Biochemist: How does a nanobody grip a largely helical surface where leucines and a tyrosine lie among charged side chains? It has to cover the greasy parts without stranding a charge away from water.

The target is small ribosomal subunit protein eS12 from Caenorhabditis elegans: MSDAGGDVQVAPAAVAQGPMDKEGALRAVLRAAHHADGLAKGLHETCKALDKREAHFCVLAENCDEPQYVKLVETLCAEHQIPLIKVADKKIIGEYCGLCKYDKEGKARKVVGCSSAVVTNWGNEEQGRAILTDYFASKN

The starting nanobody is: QLQLVESGGGLVQAGGSMRLSCAASGSISNYVMGWHRQAPGKQRELVAAIYKTVTVYDDSVKGRFTISRDNTKNTVYLQMNSLKVEDTAVYYCARIEYGGGDIYYWGQGTQVTVSS

A model of the two together, with the target as the first chain:
């Protein structure tokens, strides 16, 4: 177990936030996958990861301007039996995948329309993974 | 730098057929390729896309248009049958490059005009 360099967040002493919901689980899993270098981001990388059969699940945005590109991803997921989870806004995916410049200057160009992403490595997010796995199992 | 060159457009009567070609200066085999179109006064819209053997179509062209490709010639095709006046547009070939977004390499476009 090598040390992971870098700062850690101090665990909050006080927080009883509500239970982790599906979207919170997704945020946590995408963050962990990003840090584990296990995140394919956007249409091109998504299609490659699905084709290589490296995907554990795929995230799609419901508000894509070109819905047929999202439909292409849906078709690939169905062919490879890869679970899907949808979110309302592509900026959610972009932020969770680190495509959104957390620009303190407010200069982010519309940063981020990330219409799809694929997790290829779950990383170290056990609670979020469990929640998403239950969600995918319930979808038949 | 990738270049995409469309050809095959022109004037056609409604009900007719036309085949567009998009020649790429580089590989297309592992990329999502698409045909888009832009009618006068409208936004550019996706018509069809292909990745490997998977194809998708806008509902307005499904059953009438077929996208295909030849990886050995780095060429994408759009076969357009049963053309309607509403199909009149400049047709653009695109290759999807980057994650998150709508980062496309675009061709110059080829005009398709469907007369009644």
């Amino acid at each position: 177990m090598s040390d992971a360099g870098g700062d850690v967040q101090v665990a909050p002493a006080a927080v009883a936030q509500g239970p982790m919901d599906k979207e919170g689980a997704l945020r946590a899993v995408l963050r962990a996958a990003h840090h584990a270098d296990g995140l394919a981001k956007g249409l091109h990388e998504t299609c490659k990861a699905l084709d290589k059969r490296e995907a554990h699940f795929c995230v799609l945005a419901e508000n894509c301007d070109e819905p047929q590109y999202v439909k292409l991803v849906e078709t690939l997921c169905a062919e490879h039996q890869i679970p899907l989870i949808k979110v309302a806004d592509k900026k959610i995916i972009g932020e969770y995948c680190g495509l959104c410049k957390y620009d303190k200057e407010g200069k982010a160009r519309k940063v981020v329309g990330c219409s799809s992403a694929v997790v290829t490595n779950w990383g170290n997010e056990e609670q979020g993974r469990a929640i998403l796995t239950d969600y995918f199992a319930s979808k038949n | 730098q990738l270049q995409l060159v469309e050809s095959g457009g022109g004037l056609v009567q409604a009900g007719g057929s036309m085949r567009l070609s998009c020649a790429a200066s580089g590989s297309i085999s592992n990329y999502v390729m698409g045909w888009h179109r832009q009618a006068p006064g409208k936004q550019r819209e996706l018509v069809a896309a292909i990745y490997k053997t998977v194809t998708v179509y806008d509902d307005s062209v499904k059953g009438r248009f077929t996208i295909s490709r030849d990886n050995t010639k780095n060429t994408v095709y759009l076969q357009m049958n049963s053309l309607k006046v509403e199909d009149t547009a400049v047709y653009y070939c695109a290759r999807i490059e980057y994650g998150g977004g709508d980062i496309y390499y675009w061709g110059q476009g080829t005009q398709v005009t469907v007369s009644s």

Structural biologist: Structures and outcomes here all come from a computational model, with no assay behind them. Numbering is sequential along each chain, not by an antibody scheme.

Biochemist: The first trial is V56A, in the binder's CDR2. What happens?

Structural biologist: Predicted binding is essentially unchanged, so the start remains the running best. Valine rests against target Gln68, Lys71 and Leu72. Alanine loses only Lys71, suggesting that the extra methyl groups contribute little.

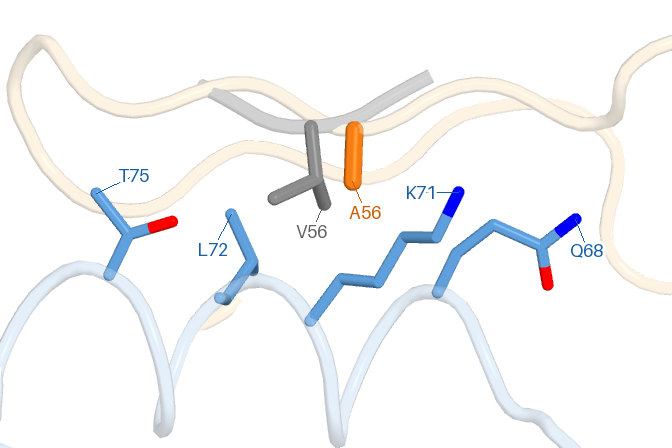
V56A beside target Gln68, Lys71, Leu72 and Thr75, with the old side chain gray, the new one orange and target residues blue. These views use one predicted model apiece and draw its polar contacts as dashes; the text follows the consensus of the predictions, so the two can differ.

Biochemist: And A49L, also in CDR2?

Structural biologist: That mutation is predicted to destabilize the complex. Leucine keeps alanine's contact with target Tyr69 and adds Gln68, but binder Val32 and His36 both lose Tyr69. The added bulk probably crowds them off the ring.

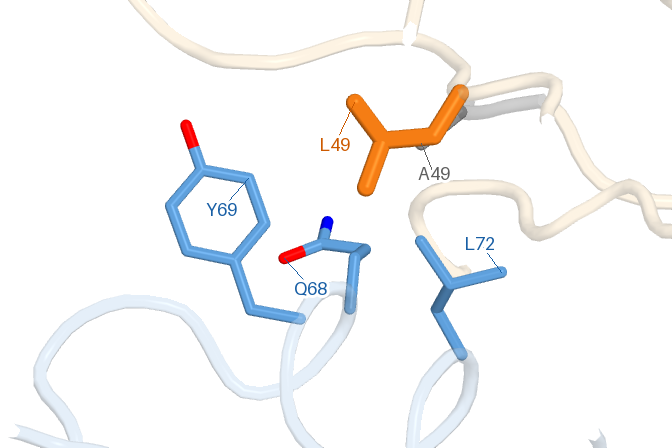
A49L beside target Gln68, Tyr69 and Leu72.

Biochemist: What about E97Y in CDR3?

Structural biologist: It underperforms in silico. Glutamate only grazes target His44, and tyrosine finds no lasting partner. Binder Val32 loses target Cys47 and binder His36 loses its packing against Tyr69, so the cost may be indirect.

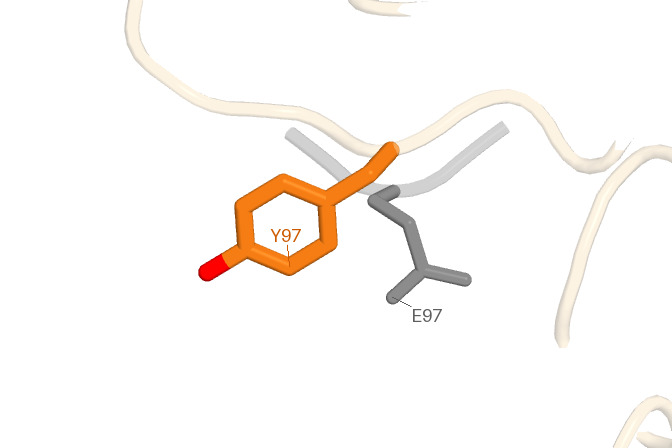
E97Y, with no target residue close enough to be drawn.

Biochemist: Y104R, further along CDR3?

Structural biologist: The model sees little difference. Tyrosine's packing against target Tyr69 gives way to an arginine salt bridge with Glu66, and binder His36 switches its hydrogen bond from Tyr69 to Glu66. The gains and losses seem to cancel.

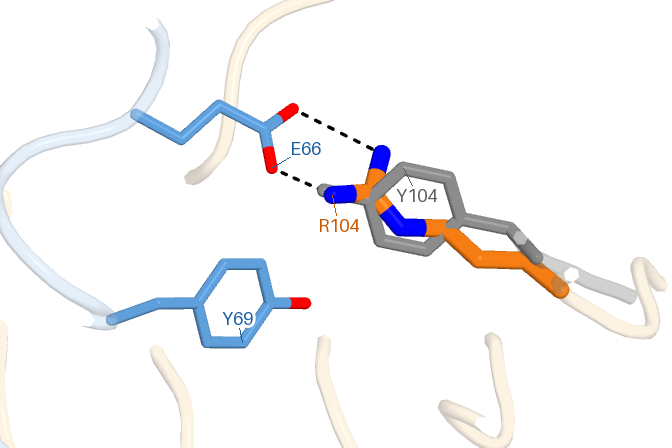
Y104R beside target Glu66 and Tyr69.

Biochemist: How does K52H fare in CDR2?

Structural biologist: It ties with the start in silico. Lysine's salt bridge to target Asp51 becomes a histidine hydrogen bond, while CDR3 gains hydrogen bonds to target Lys48 and Glu45, which may compensate.

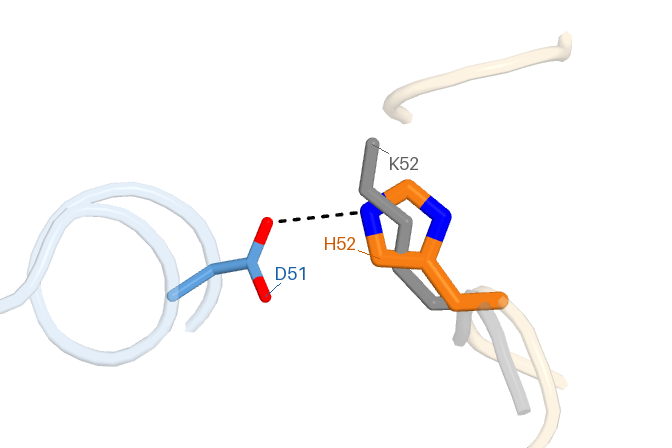
K52H beside target Asp51.

Biochemist: And V32L/G100V, in CDR1 and CDR3?

Structural biologist: Predicted binding holds level, and the start stays the running best. Valine at 32 touches target Leu43, Cys47 and Tyr69, whereas leucine touches Tyr69 and Leu72. Binder Val100 settles against target Val112, which glycine only brushes.

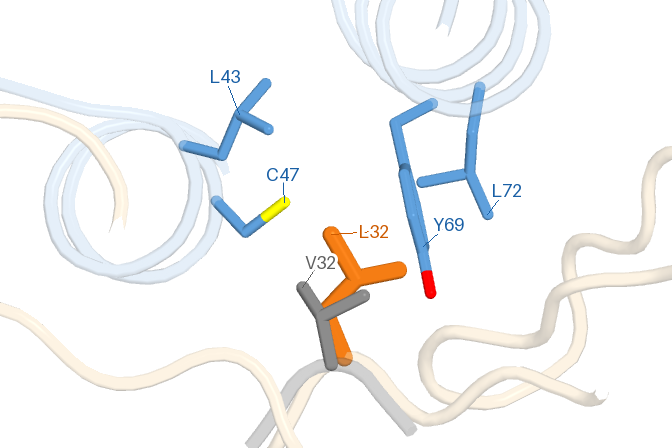
V32L among target Leu43, Cys47, Tyr69 and Leu72.

Biochemist: What does Y98E do in CDR3?

Structural biologist: It is predicted to improve binding greatly and becomes the running best. Tyrosine hardly reaches target His44, while glutamate lies against it. A slimmer, flexible polar side chain may fit this charged edge better, though that one contact does not explain so large a gain.

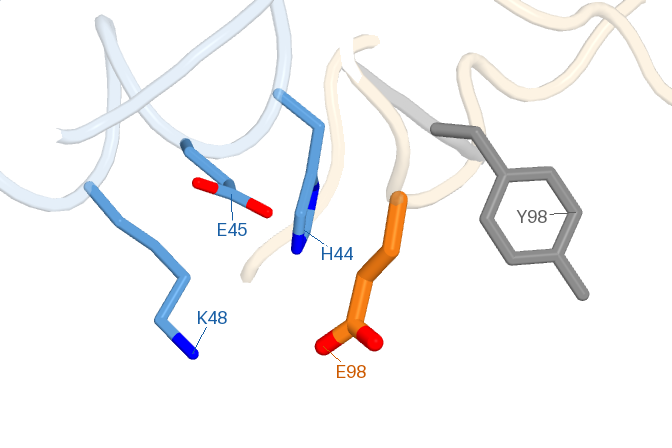
Y98E near target His44, Glu45 and Lys48.

Biochemist: With Glu98 in place, what about N30D/Y104Q?

Structural biologist: The pair is predicted to stabilize the complex, and both carry forward. In CDR1, Asp30 skims target His44, as asparagine does, and now Lys48 too. Binder Gln104 keeps tyrosine's packing against target Tyr69 and adds a hydrogen bond to it. This trial alone cannot divide the credit.

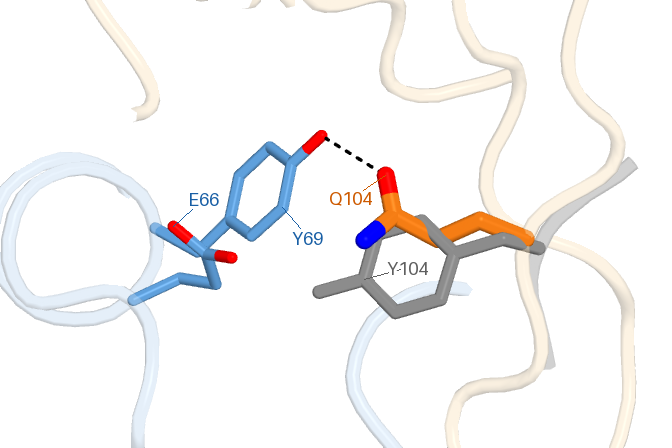
Y104Q beside target Glu66 and Tyr69.

Biochemist: Y51W/I96K, in CDR2 and CDR3?

Structural biologist: By the model, that design is less likely to bind. Tryptophan keeps tyrosine's contacts with target Cys47, Asp51, Leu72 and Leu76, adding Lys48. Lysine, like isoleucine, meets target Leu43 and Tyr69, and adds a salt bridge to Glu66. But binder Asp102 loses the hydrogen bonds it makes in the running best to the target backbone at Leu43 and Ser115, which may outweigh those additions.

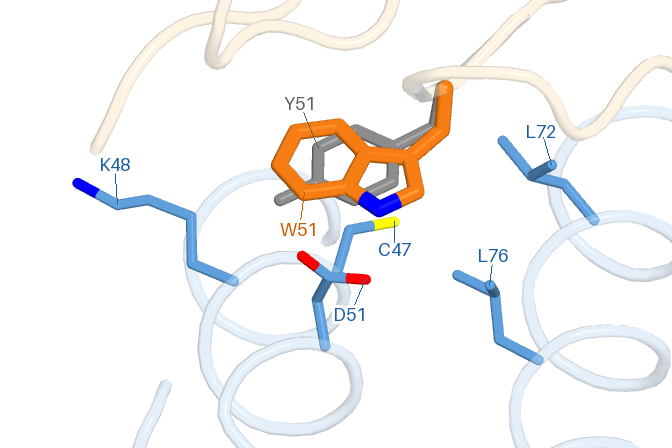
Y51W among target Cys47, Lys48, Asp51, Leu72 and Leu76.

Biochemist: And Y51W/E98L/G99Y?

Structural biologist: It is predicted to impair binding severely. Tryptophan again adds target Lys48, and here hydrogen-bonds to Asp51. Binder residue 98 leaves target His44 for Leu43 and Tyr69, while Tyr99 leans on target Lys41 and Leu99, replacing glycine's faint contacts. Binder Asp102 loses its bond to Leu43. CDR3 appears to rearrange, but no single mutation can be blamed.

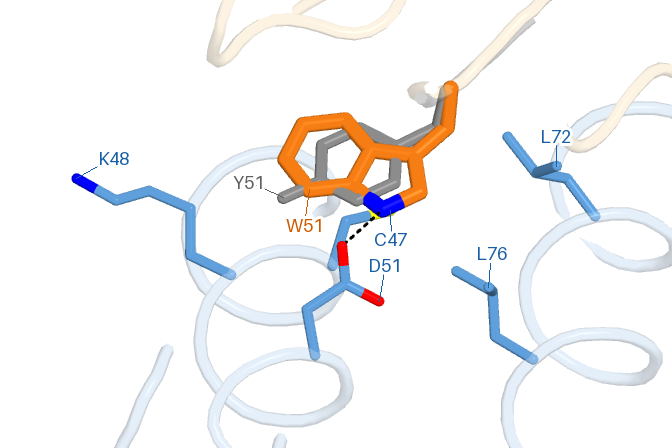
Y51W with target Cys47, Lys48, Asp51, Leu72 and Leu76.

Biochemist: What of I96E/E98L/D102N, all in CDR3?

Structural biologist: This underperforms by a wide margin in silico. Glu96 gains a hydrogen bond to target Tyr69 but loses isoleucine's contact with Leu43. Leu98 again abandons His44, for target Leu43, Cys64, Tyr69 and Ser115. Asn102 bonds to the target backbone at Lys41 instead of Leu43 and Ser115. Possibly leucine seeks the hydrophobic patch and drags the loop along, although either other mutation could be costly too.

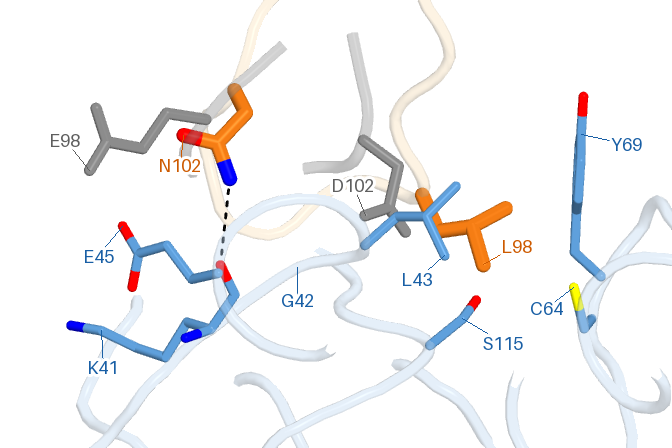
E98L/D102N near target Lys41, Leu43, Cys64, Tyr69 and Ser115, with the old binder laid onto the new pose.

Biochemist: Back in CDR1, V32I?

Structural biologist: Modelled binding scarcely moves, so valine stays. Isoleucine keeps target Cys47 and Tyr69 and exchanges Leu72 for Leu43, apparently an even hydrophobic trade. Binder Asp102 loses Leu43 here too while gaining packing against Ser115, so that loss is not always harmful.

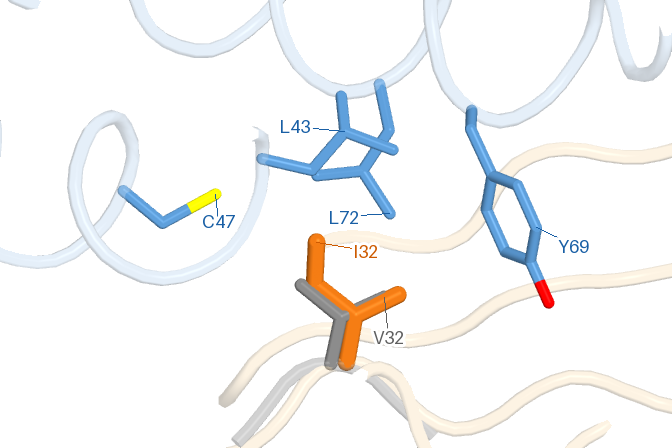
V32I among target Leu43, Cys47, Tyr69 and Leu72.

Biochemist: How about V56A/I96V/E98K?

Structural biologist: It slightly outperforms the running best in silico and replaces it. Each position keeps its target partners: Gln68, Lys71 and Leu72 for 56, Leu43 and Tyr69 for 96, and His44 for 98. New hydrogen bonds join binder Leu46 and Asp58 to target Gln68, and the Gly99 backbone to target Glu45. No mutation is isolated, but the tolerated charge reversal suggests that 98 need not be negative.

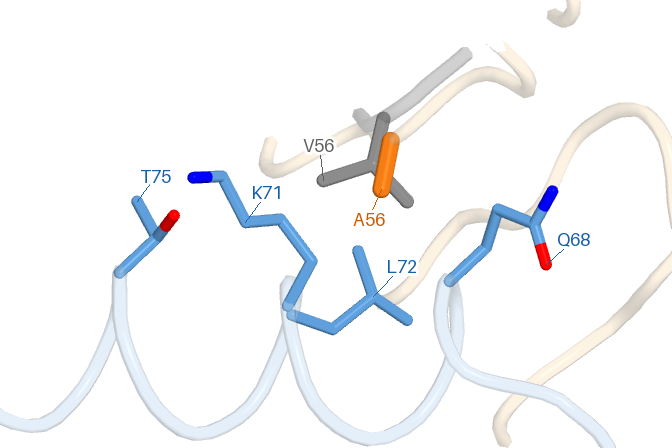
V56A near target Gln68, Lys71, Leu72 and Thr75.

Biochemist: And G101T in CDR3?

Structural biologist: It is predicted to destabilize the complex slightly. Threonine presses on target Val112, which glycine barely meets, but binder Gly99 loses its bond to Glu45, and Ala56 loses Lys71 and Leu72. The loop may benefit from glycine's flexibility.

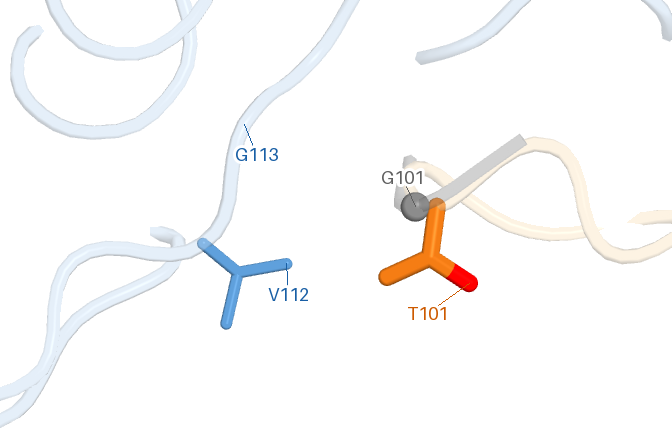
G101T beside target Val112 and Gly113.

Biochemist: What happens with Y51K/D102T?

Structural biologist: The design is far less likely to bind, by the model. Binder Lys51 keeps target Cys47 but loses tyrosine's reach to Leu76. It forms a salt bridge with target Asp51 while binder Lys52 loses its own. Thr102 touches target Tyr69, giving up aspartate's hydrogen bonds to Leu43 and Ser115. Either change could account for the drop.

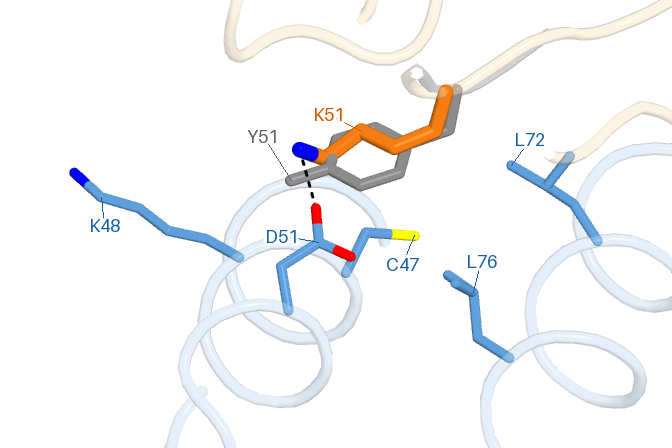
Y51K among target Cys47, Lys48, Asp51, Leu72 and Leu76.

Biochemist: Q104Y restores the starting residue. How does it compare?

Structural biologist: The reversal is predicted to impair binding, so glutamine stays. Tyrosine still lies against target Tyr69 but lacks glutamine's hydrogen bonds to Glu66 and Tyr69. Since arginine, which pairs only with Glu66, merely matches tyrosine, engaging both partners seems to be glutamine's advantage.

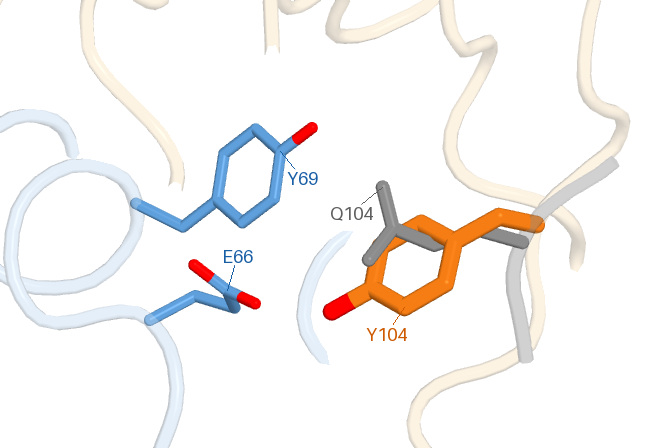
Q104Y beside target Glu66 and Tyr69.

Biochemist: And Y57L/V96M, in CDR2 and CDR3?

Structural biologist: It comes out about even in silico, and neither mutation is kept. Either residue at 57 only grazes target Gln68. Methionine retains valine's contacts with target Leu43 and Tyr69 and adds His44, perhaps offset by losses such as binder Gly99's bond to Glu45.

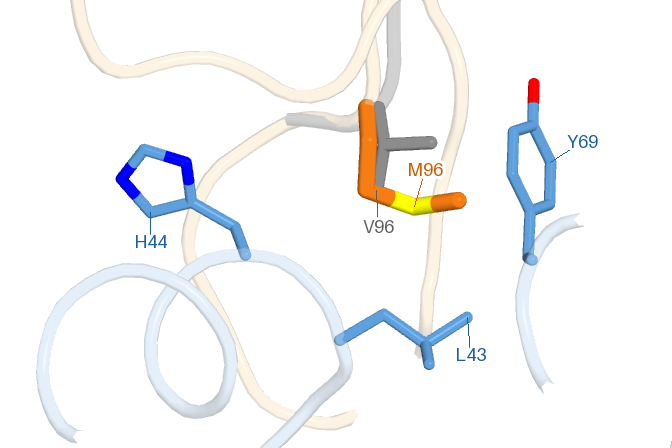
V96M near target Leu43, His44 and Tyr69.

Biochemist: Which design is best overall?

Structural biologist: The one carrying N30D/V56A/I96V/Y98K/Y104Q. It far outperforms the start in silico, with a confidently predicted interface: QLQLVESGGGLVQAGGSMRLSCAASGSISDYVMGWHRQAPGKQRELVAAIYKTVTAYDDSVKGRFTISRDNTKNTVYLQMNSLKVEDTAVYYCARVEKGGGDIQYWGQGTQVTVSS

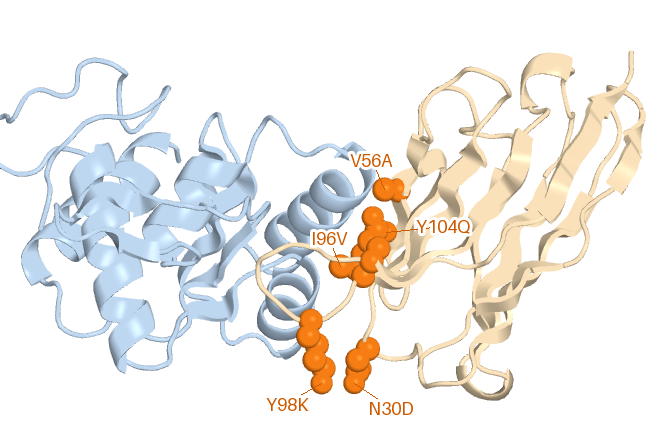
The final complex, with the target pale blue, the binder pale orange and side chains that differ from the start as orange spheres.

Biochemist: So what does this target want from a binder?

Structural biologist: The predictions favor modest hydrophobic side chains around target Leu43, Cys47, Tyr69 and Leu72: alanine at binder 49, aliphatic residues at 32 and 96, and alanine or valine at 56. Binder Tyr51 and Val54 extend that cover to target Leu76.

Around this core they favor polar partners. Binder Gln104 bonds to target Glu66 and Tyr69, His36 to Tyr69, and Lys52 to Asp51. In CDR3, glutamate or lysine at 98 lies against target His44, glycine suits 101, and Asp102 holds the target backbone at Leu43 and Ser115.

They disfavor leucine at binder 49 and tyrosine at 97, 98 or 104. Replacing Tyr51 or Asp102, charging 96 or placing leucine at 98 also looks risky, though those changes appear only in combinations.